The target is UPF0102 protein A2912_02570 from Candidatus Buchananbacteria.

Target sequence: MDRLSLGKIGEKYARHYLWWRGYKILTANYRKRFGEVDLICKKGRTVVFVEVKTRRGLAAGWPEEAVTPEKLEKIMAAGLSYLAESRRRSDWRIDVLSILVNDQNQPIEIKHFKDVN

Starting minibinder sequence: MKTKKERREEVKAMIAEIEAIIEELKKADKPELKEKIEASKKLLRVAERFLRAGEKSIDAAYDIAEFILKILQ

All structures and binding outcomes here are computed predictions, not measurements.

## Round 1: R49L/D63L/F67L

Three binder residues become leucine. Arg49 and Asp63 start with salt bridges to target Glu73 and Arg33, respectively, while Phe67 lies against target Lys32, Phe34, Ser81 and Glu85. With R49L/D63L/F67L in place, predicted binding falls.

No reliable pose emerges. Losing both salt bridges may contribute, but the changes cannot be separated. The starting design stays.

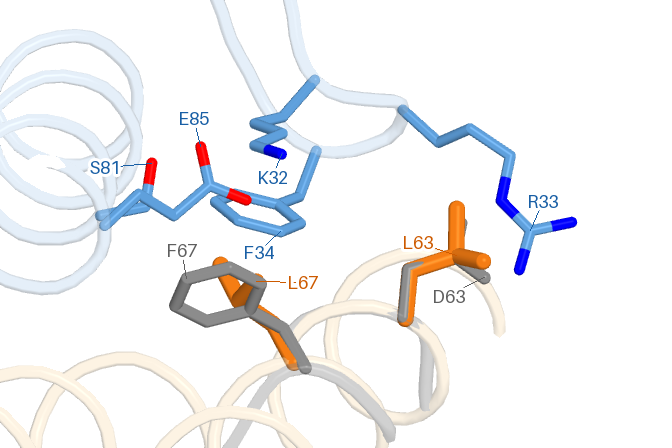
F67L and D63L overlaid on the earlier pose, with old side chains gray, new ones orange, and target Lys32, Arg33, Phe34, Ser81 and Glu85 blue. Here and below, any dashes link polar atoms that lie close in one sampled model; the text counts only contacts that most of the models share.

## Round 2: K42L/L43I/R49Q

On binder helix 2, Lys42 touches target Leu80, Leu43 touches target Ala77 and Leu80, and Arg49 pairs with target Glu73. Once K42L/L43I/R49Q is introduced, the modelled interaction weakens.

The binder's placement is uncertain. Glutamine cannot keep the salt bridge, and branched isoleucine may fit differently from leucine. The changes are dropped.

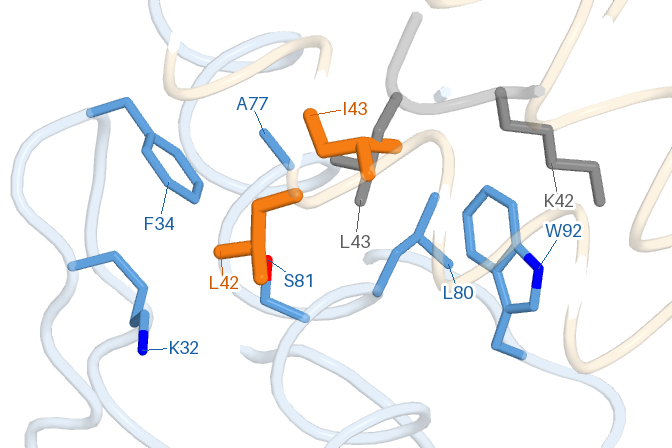
L43I and K42L, with target residues including Ala77 and Leu80.

## Round 3: A60D

Ala60, on binder helix 3, only grazes target Phe34. When introduced into this binder, A60D improves predicted binding.

Asp60 forms a salt bridge with target Lys74. Reaching that lysine apparently outweighs the like charge of nearby target Glu70. This becomes the best design so far.

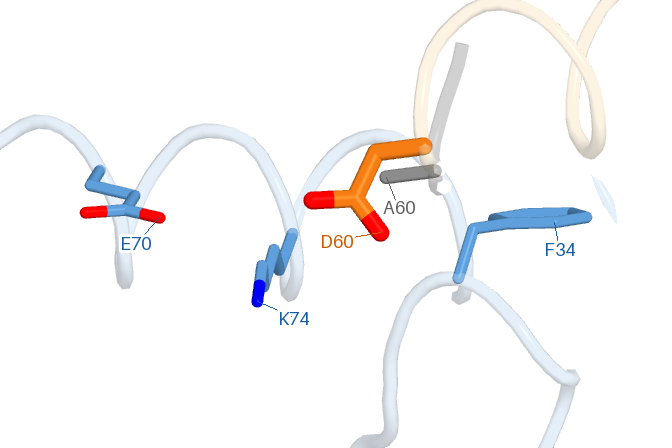
A60D beside target Phe34, Glu70 and Lys74.

## Round 4: K42D/R49G/F67V

Binder Lys42 rests on target Leu80, Arg49 pairs with target Glu73, and Phe67 covers the patch around target Phe34 and Ser81. For this binder, K42D/R49G/F67V is predicted to hinder binding severely.

There is no dependable pose to inspect. Plausibly, aspartate suits a leucine neighbour poorly, glycine costs a salt bridge and loosens the helix, and valine leaves a gap. None is kept.

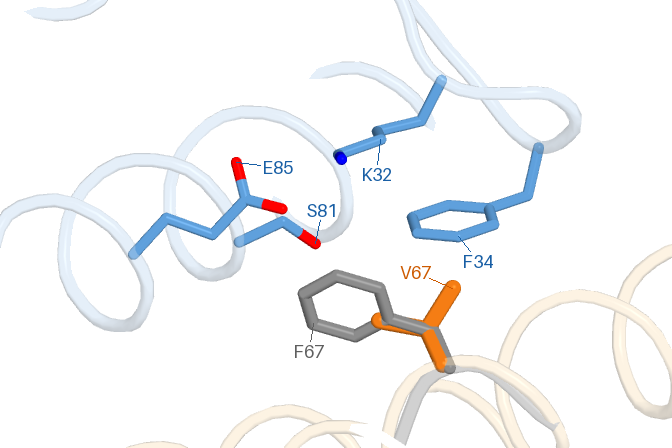
F67V overlaid on the earlier pose, with target Lys32, Phe34, Ser81 and Glu85.

## Round 5: E35R/K56R/D60F

Binder Glu35 and Asp60 form salt bridges with target Arg89 and Lys74, respectively, while binder Lys56 has no lasting contact. E35R/K56R/D60F is expected to make a much looser binder than the best design so far.

The complex cannot be placed with confidence. Both bridges are forfeited, and Arg35 may repel target Arg89, though no single change can be blamed. All three are discarded.

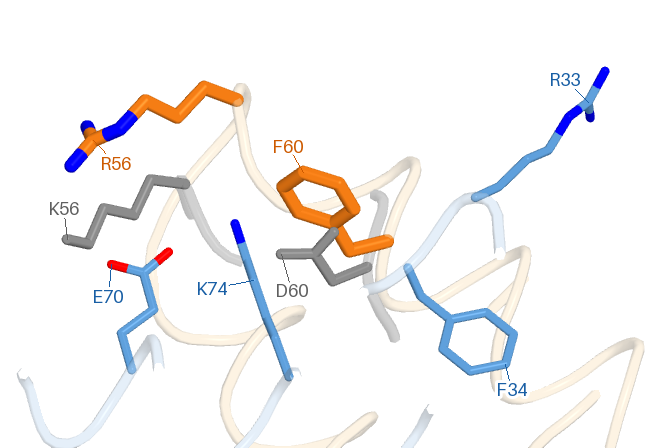
D60F and K56R, with target Arg33, Phe34, Glu70 and Lys74.

## Round 6: E35F

Glu35, on binder helix 2, lies against target Arg89 and pairs with its charge. With E35F, computed binding goes up.

Phe35 spreads across target Leu83, Ala84, Arg87, Arg88 and Arg89, where a helix gives way to a loop. Covering nonpolar side chains and the arginines' hydrocarbon stems seems worth more than the salt bridge. E35F is carried forward.

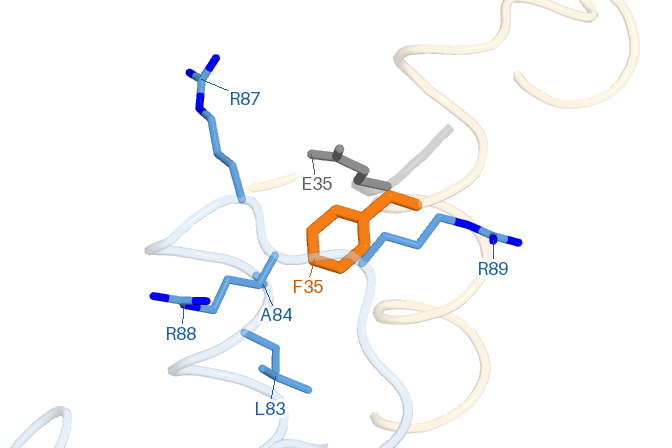
E35F with target Leu83, Ala84, Arg87, Arg88 and Arg89.

## Round 7: D63N

Binder Asp63 touches target loop residues Arg33 and Phe34, forming a salt bridge with the arginine. With D63N in place, predicted binding stays about level.

The similarly sized Asn63 keeps both neighbours without the bridge, suggesting that fit matters more here than negative charge. Asp63 is retained.

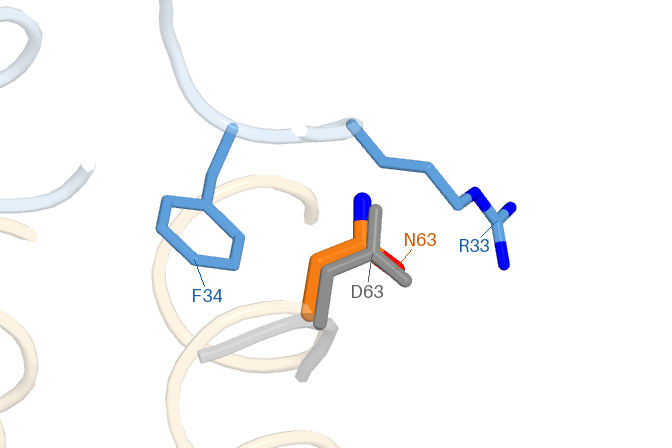
D63N beside target Arg33 and Phe34.

## Round 8: K34D/F50Y/E66Y

Binder Lys34 sits near the like charge of target Arg89, Phe50 rests on target Glu73 and Lys74, and Glu66 brushes target Arg33. Once K34D/F50Y/E66Y is introduced, the modelled interaction weakens sharply.

Without a trustworthy pose, contacts cannot explain the loss. The changes are set aside.

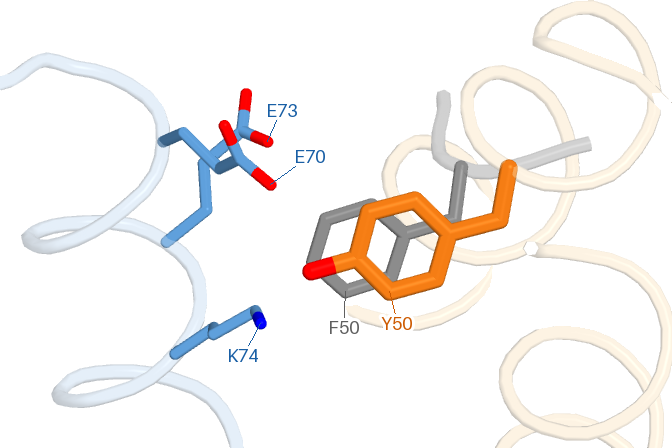
F50Y with target Glu70, Glu73 and Lys74.

## Round 9: K42I/V46I/F67Q

Binder Lys42 contacts target Leu80, Val46 just reaches target Glu73 and Ala77, and Phe67 meets target Lys32, Phe34, Ser81 and Glu85. Introduced together, K42I/V46I/F67Q improves predicted binding.

Ile42 stays on target Leu80, and Ile46 settles against target Met76 and Ala77. Gln67 hydrogen-bonds to target Lys32 and Glu85 while still touching Phe34 and Ser81. Elsewhere, binder Ile71 gains target Ala84, and binder Phe35 loses target Arg87 and Arg88. The isoleucines probably suit the greasy helix face and glutamine its polar edge, but their shares are unknown. All three are kept.

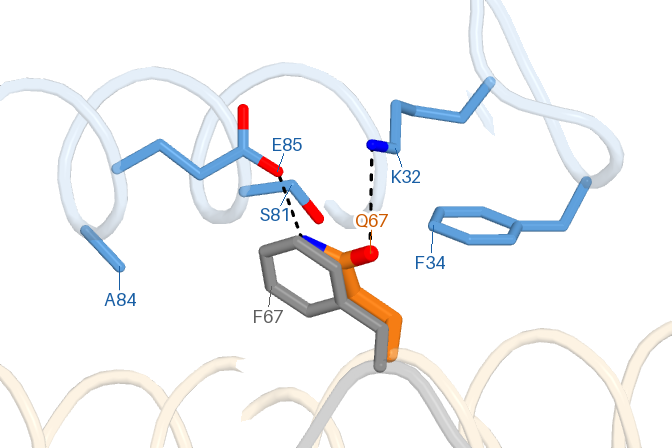
F67Q among target Lys32, Phe34, Ser81, Ala84 and Glu85.

## Round 10: F50N

Phe50, on binder helix 2, now lies across target Glu70, Glu73 and Lys74. F50N is expected to give a looser binder than the best design so far.

Asn50 hydrogen-bonds to target Glu73 but loses the ring's packing. Although charged, this patch seems to prefer a broad surface against its side chains. Phe50 stays.

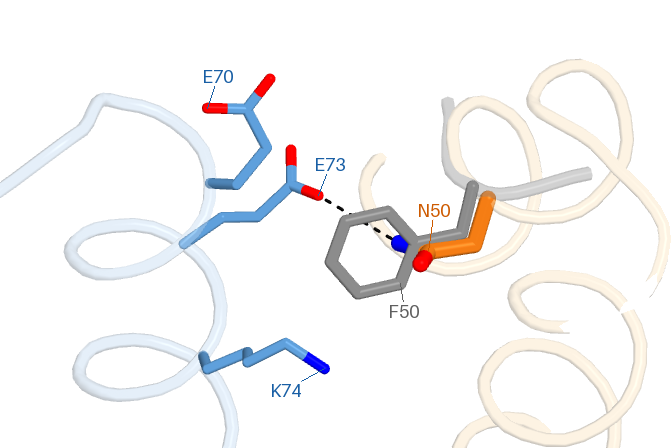
F50N beside target Glu70, Glu73 and Lys74.

## Round 11: I42R/D63R/I64L

Binder Ile42 touches target Leu80, Asp63 pairs with target Arg33, and Ile64 leans on target Phe34. With I42R/D63R/I64L, computed binding goes down steeply.

Arg42 adds contact with target Trp92 and Leu64 with target Ala77, but Arg63 puts a positive charge beside target Arg33. Binder Glu66 loses its bridge to that arginine, Gln67 its hydrogen bond to target Lys32, and Phe35 its contact with target Ala84. Charge repulsion is a plausible cause, though it is not isolated. The changes are dropped.

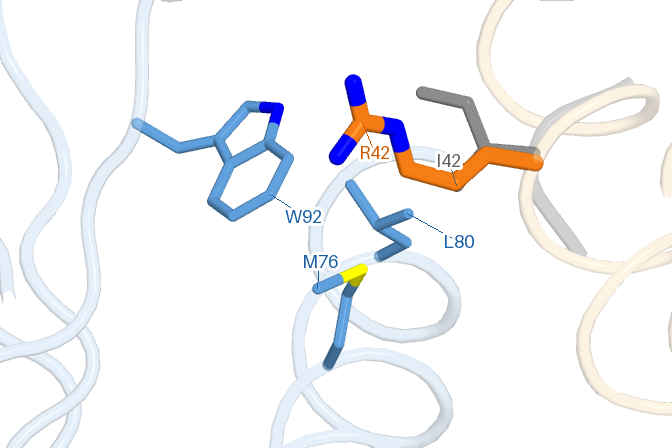
I42R with target Met76, Leu80 and Trp92.

## Round 12: Q67E

Binder Gln67 hydrogen-bonds to target Lys32 and Glu85. With Q67E in place, predicted binding holds roughly level.

Glu67 gains a salt bridge to target Lys32 but sits near negative target Glu85, and binder Glu66 loses its bridge to target Arg33. These effects may cancel. Gln67 remains.

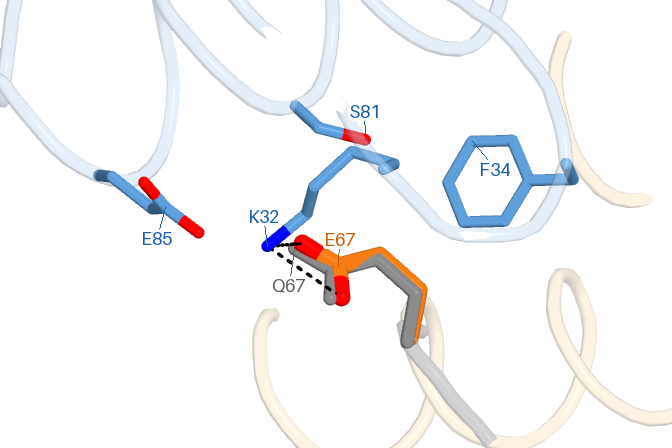
Q67E among target Lys32, Phe34, Ser81 and Glu85.

## Round 13: F35Y

Binder Phe35 rests against target Leu83, Ala84 and Arg89. Once F35Y is introduced, the modelled interaction weakens.

Tyr35 keeps only target Arg89. Its hydroxyl may be hard to accommodate, shifting the ring off the nonpolar residues. Phe35 is retained.

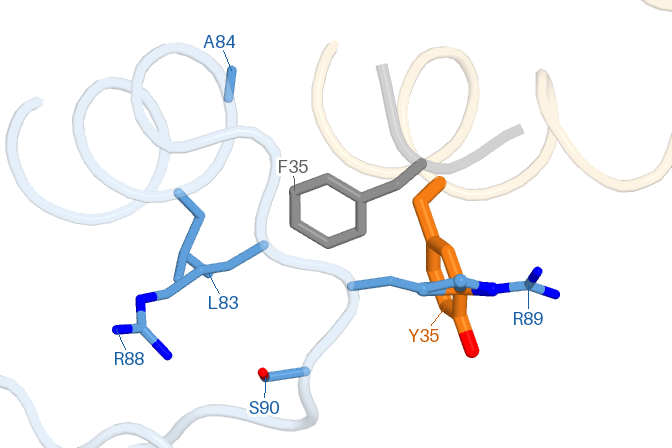
F35Y with target Leu83, Ala84, Arg88, Arg89 and Ser90.

## Round 14: A39I/K56A

Neither Ala39 on binder helix 2 nor Lys56 on helix 3 touches the target consistently. In this binder, A39I/K56A improves predicted binding.

Ile39 reaches target Leu80 and Ala84. Binder Phe35 trades target Ala84 for Arg88, and binder Ile46 gains target Glu73. The isoleucine probably fills a nonpolar gap, although Ala56, still without a lasting contact, could help indirectly. Both changes are carried forward.

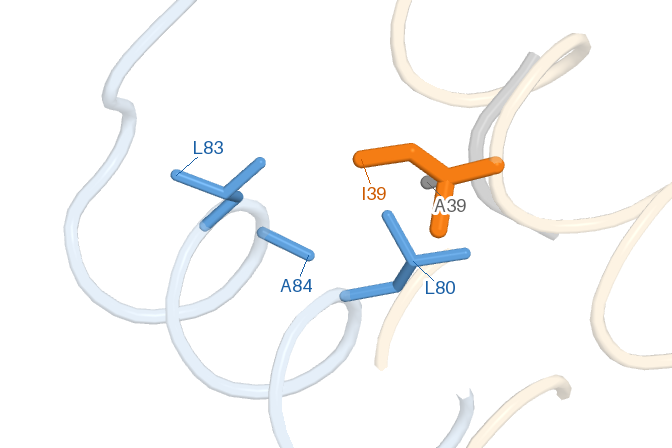
A39I with target Leu80, Leu83 and Ala84.

## Round 15: D60F

Binder Asp60 touches target Phe34 and pairs with target Lys74. For this binder, D60F is predicted to be roughly binding-neutral.

Phe60 lies against both residues, while binder Ile46 loses target Glu73. Packing on the lysine apparently substitutes for pairing with its charge. Asp60 stays.

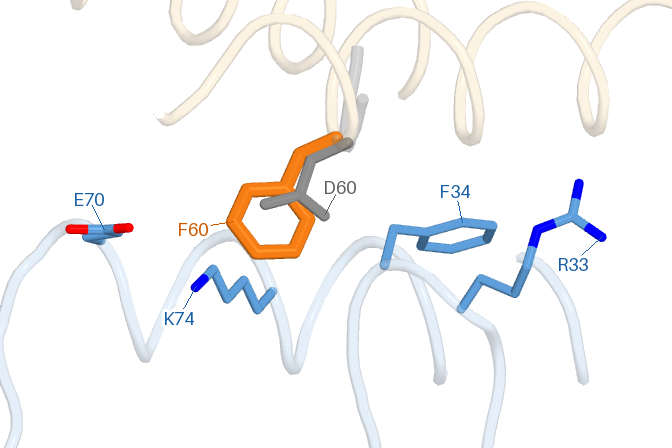
D60F beside target Arg33, Phe34, Glu70 and Lys74.

## Round 16: D63W

Binder Asp63 sits against target Arg33 and Phe34, with a salt bridge to the former. D63W is expected to make a far looser binder than the best design so far.

The binder adopts a different pose, with Trp63 on target Leu83 and Arg89. The bulky ring may not fit the original site. The change is dropped.

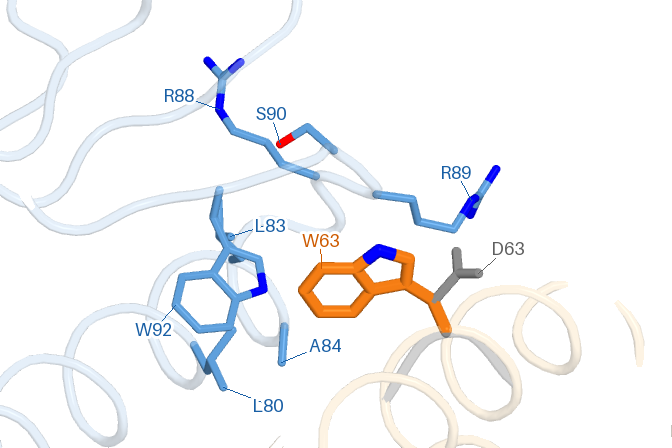
D63W with the old binder overlaid on the new pose, showing target residues including Leu83 and Arg89.

## The overall best design

The best design comes from round 14 and carries E35F/A39I/K42I/V46I/K56A/A60D/F67Q. It is predicted to bind far better than the start, with a confidently modelled interface.

Final sequence: MKTKKERREEVKAMIAEIEAIIEELKKADKPELKFKIEISKILLRIAERFLRAGEASIDDAYDIAEQILKILQ

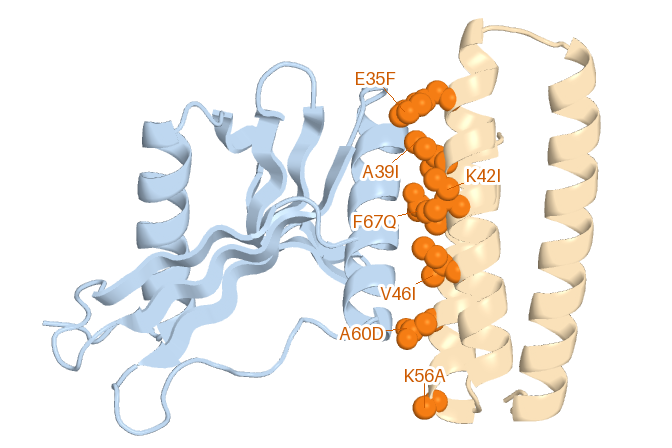
The final complex, with the target pale blue, the binder pale orange and side chains that differ from the start as orange spheres.

## What this target wants

The predictions favor a nonpolar face on binder helix 2. Ile39, Ile42, Leu43 and Ile46 cover target Met76, Ala77, Leu80 and Ala84. Phenylalanines flank them, with Phe35 at target Leu83, Arg88 and Arg89, and Phe50 at target Glu70 and Lys74. Binder Arg49 pairs with target Glu73, although it is never tested alone.

On binder helix 3, they favor mostly polar side chains of modest size: aspartate or asparagine at 63, beside target Arg33, and glutamine or glutamate at 67, beside target Lys32. Position 60 benefits from reaching target Lys74, by charge or by packing. Binder Ile64, Glu66 and Ile71 add contacts with target Phe34, Arg33 and Ala84, respectively.

The predictions disfavor tyrosine at binder position 35, asparagine at 50 and tryptophan at 63. Combined changes also suggest, less firmly, avoiding the loss of binder Arg49 or new positive charges facing target Arg33 and Arg89.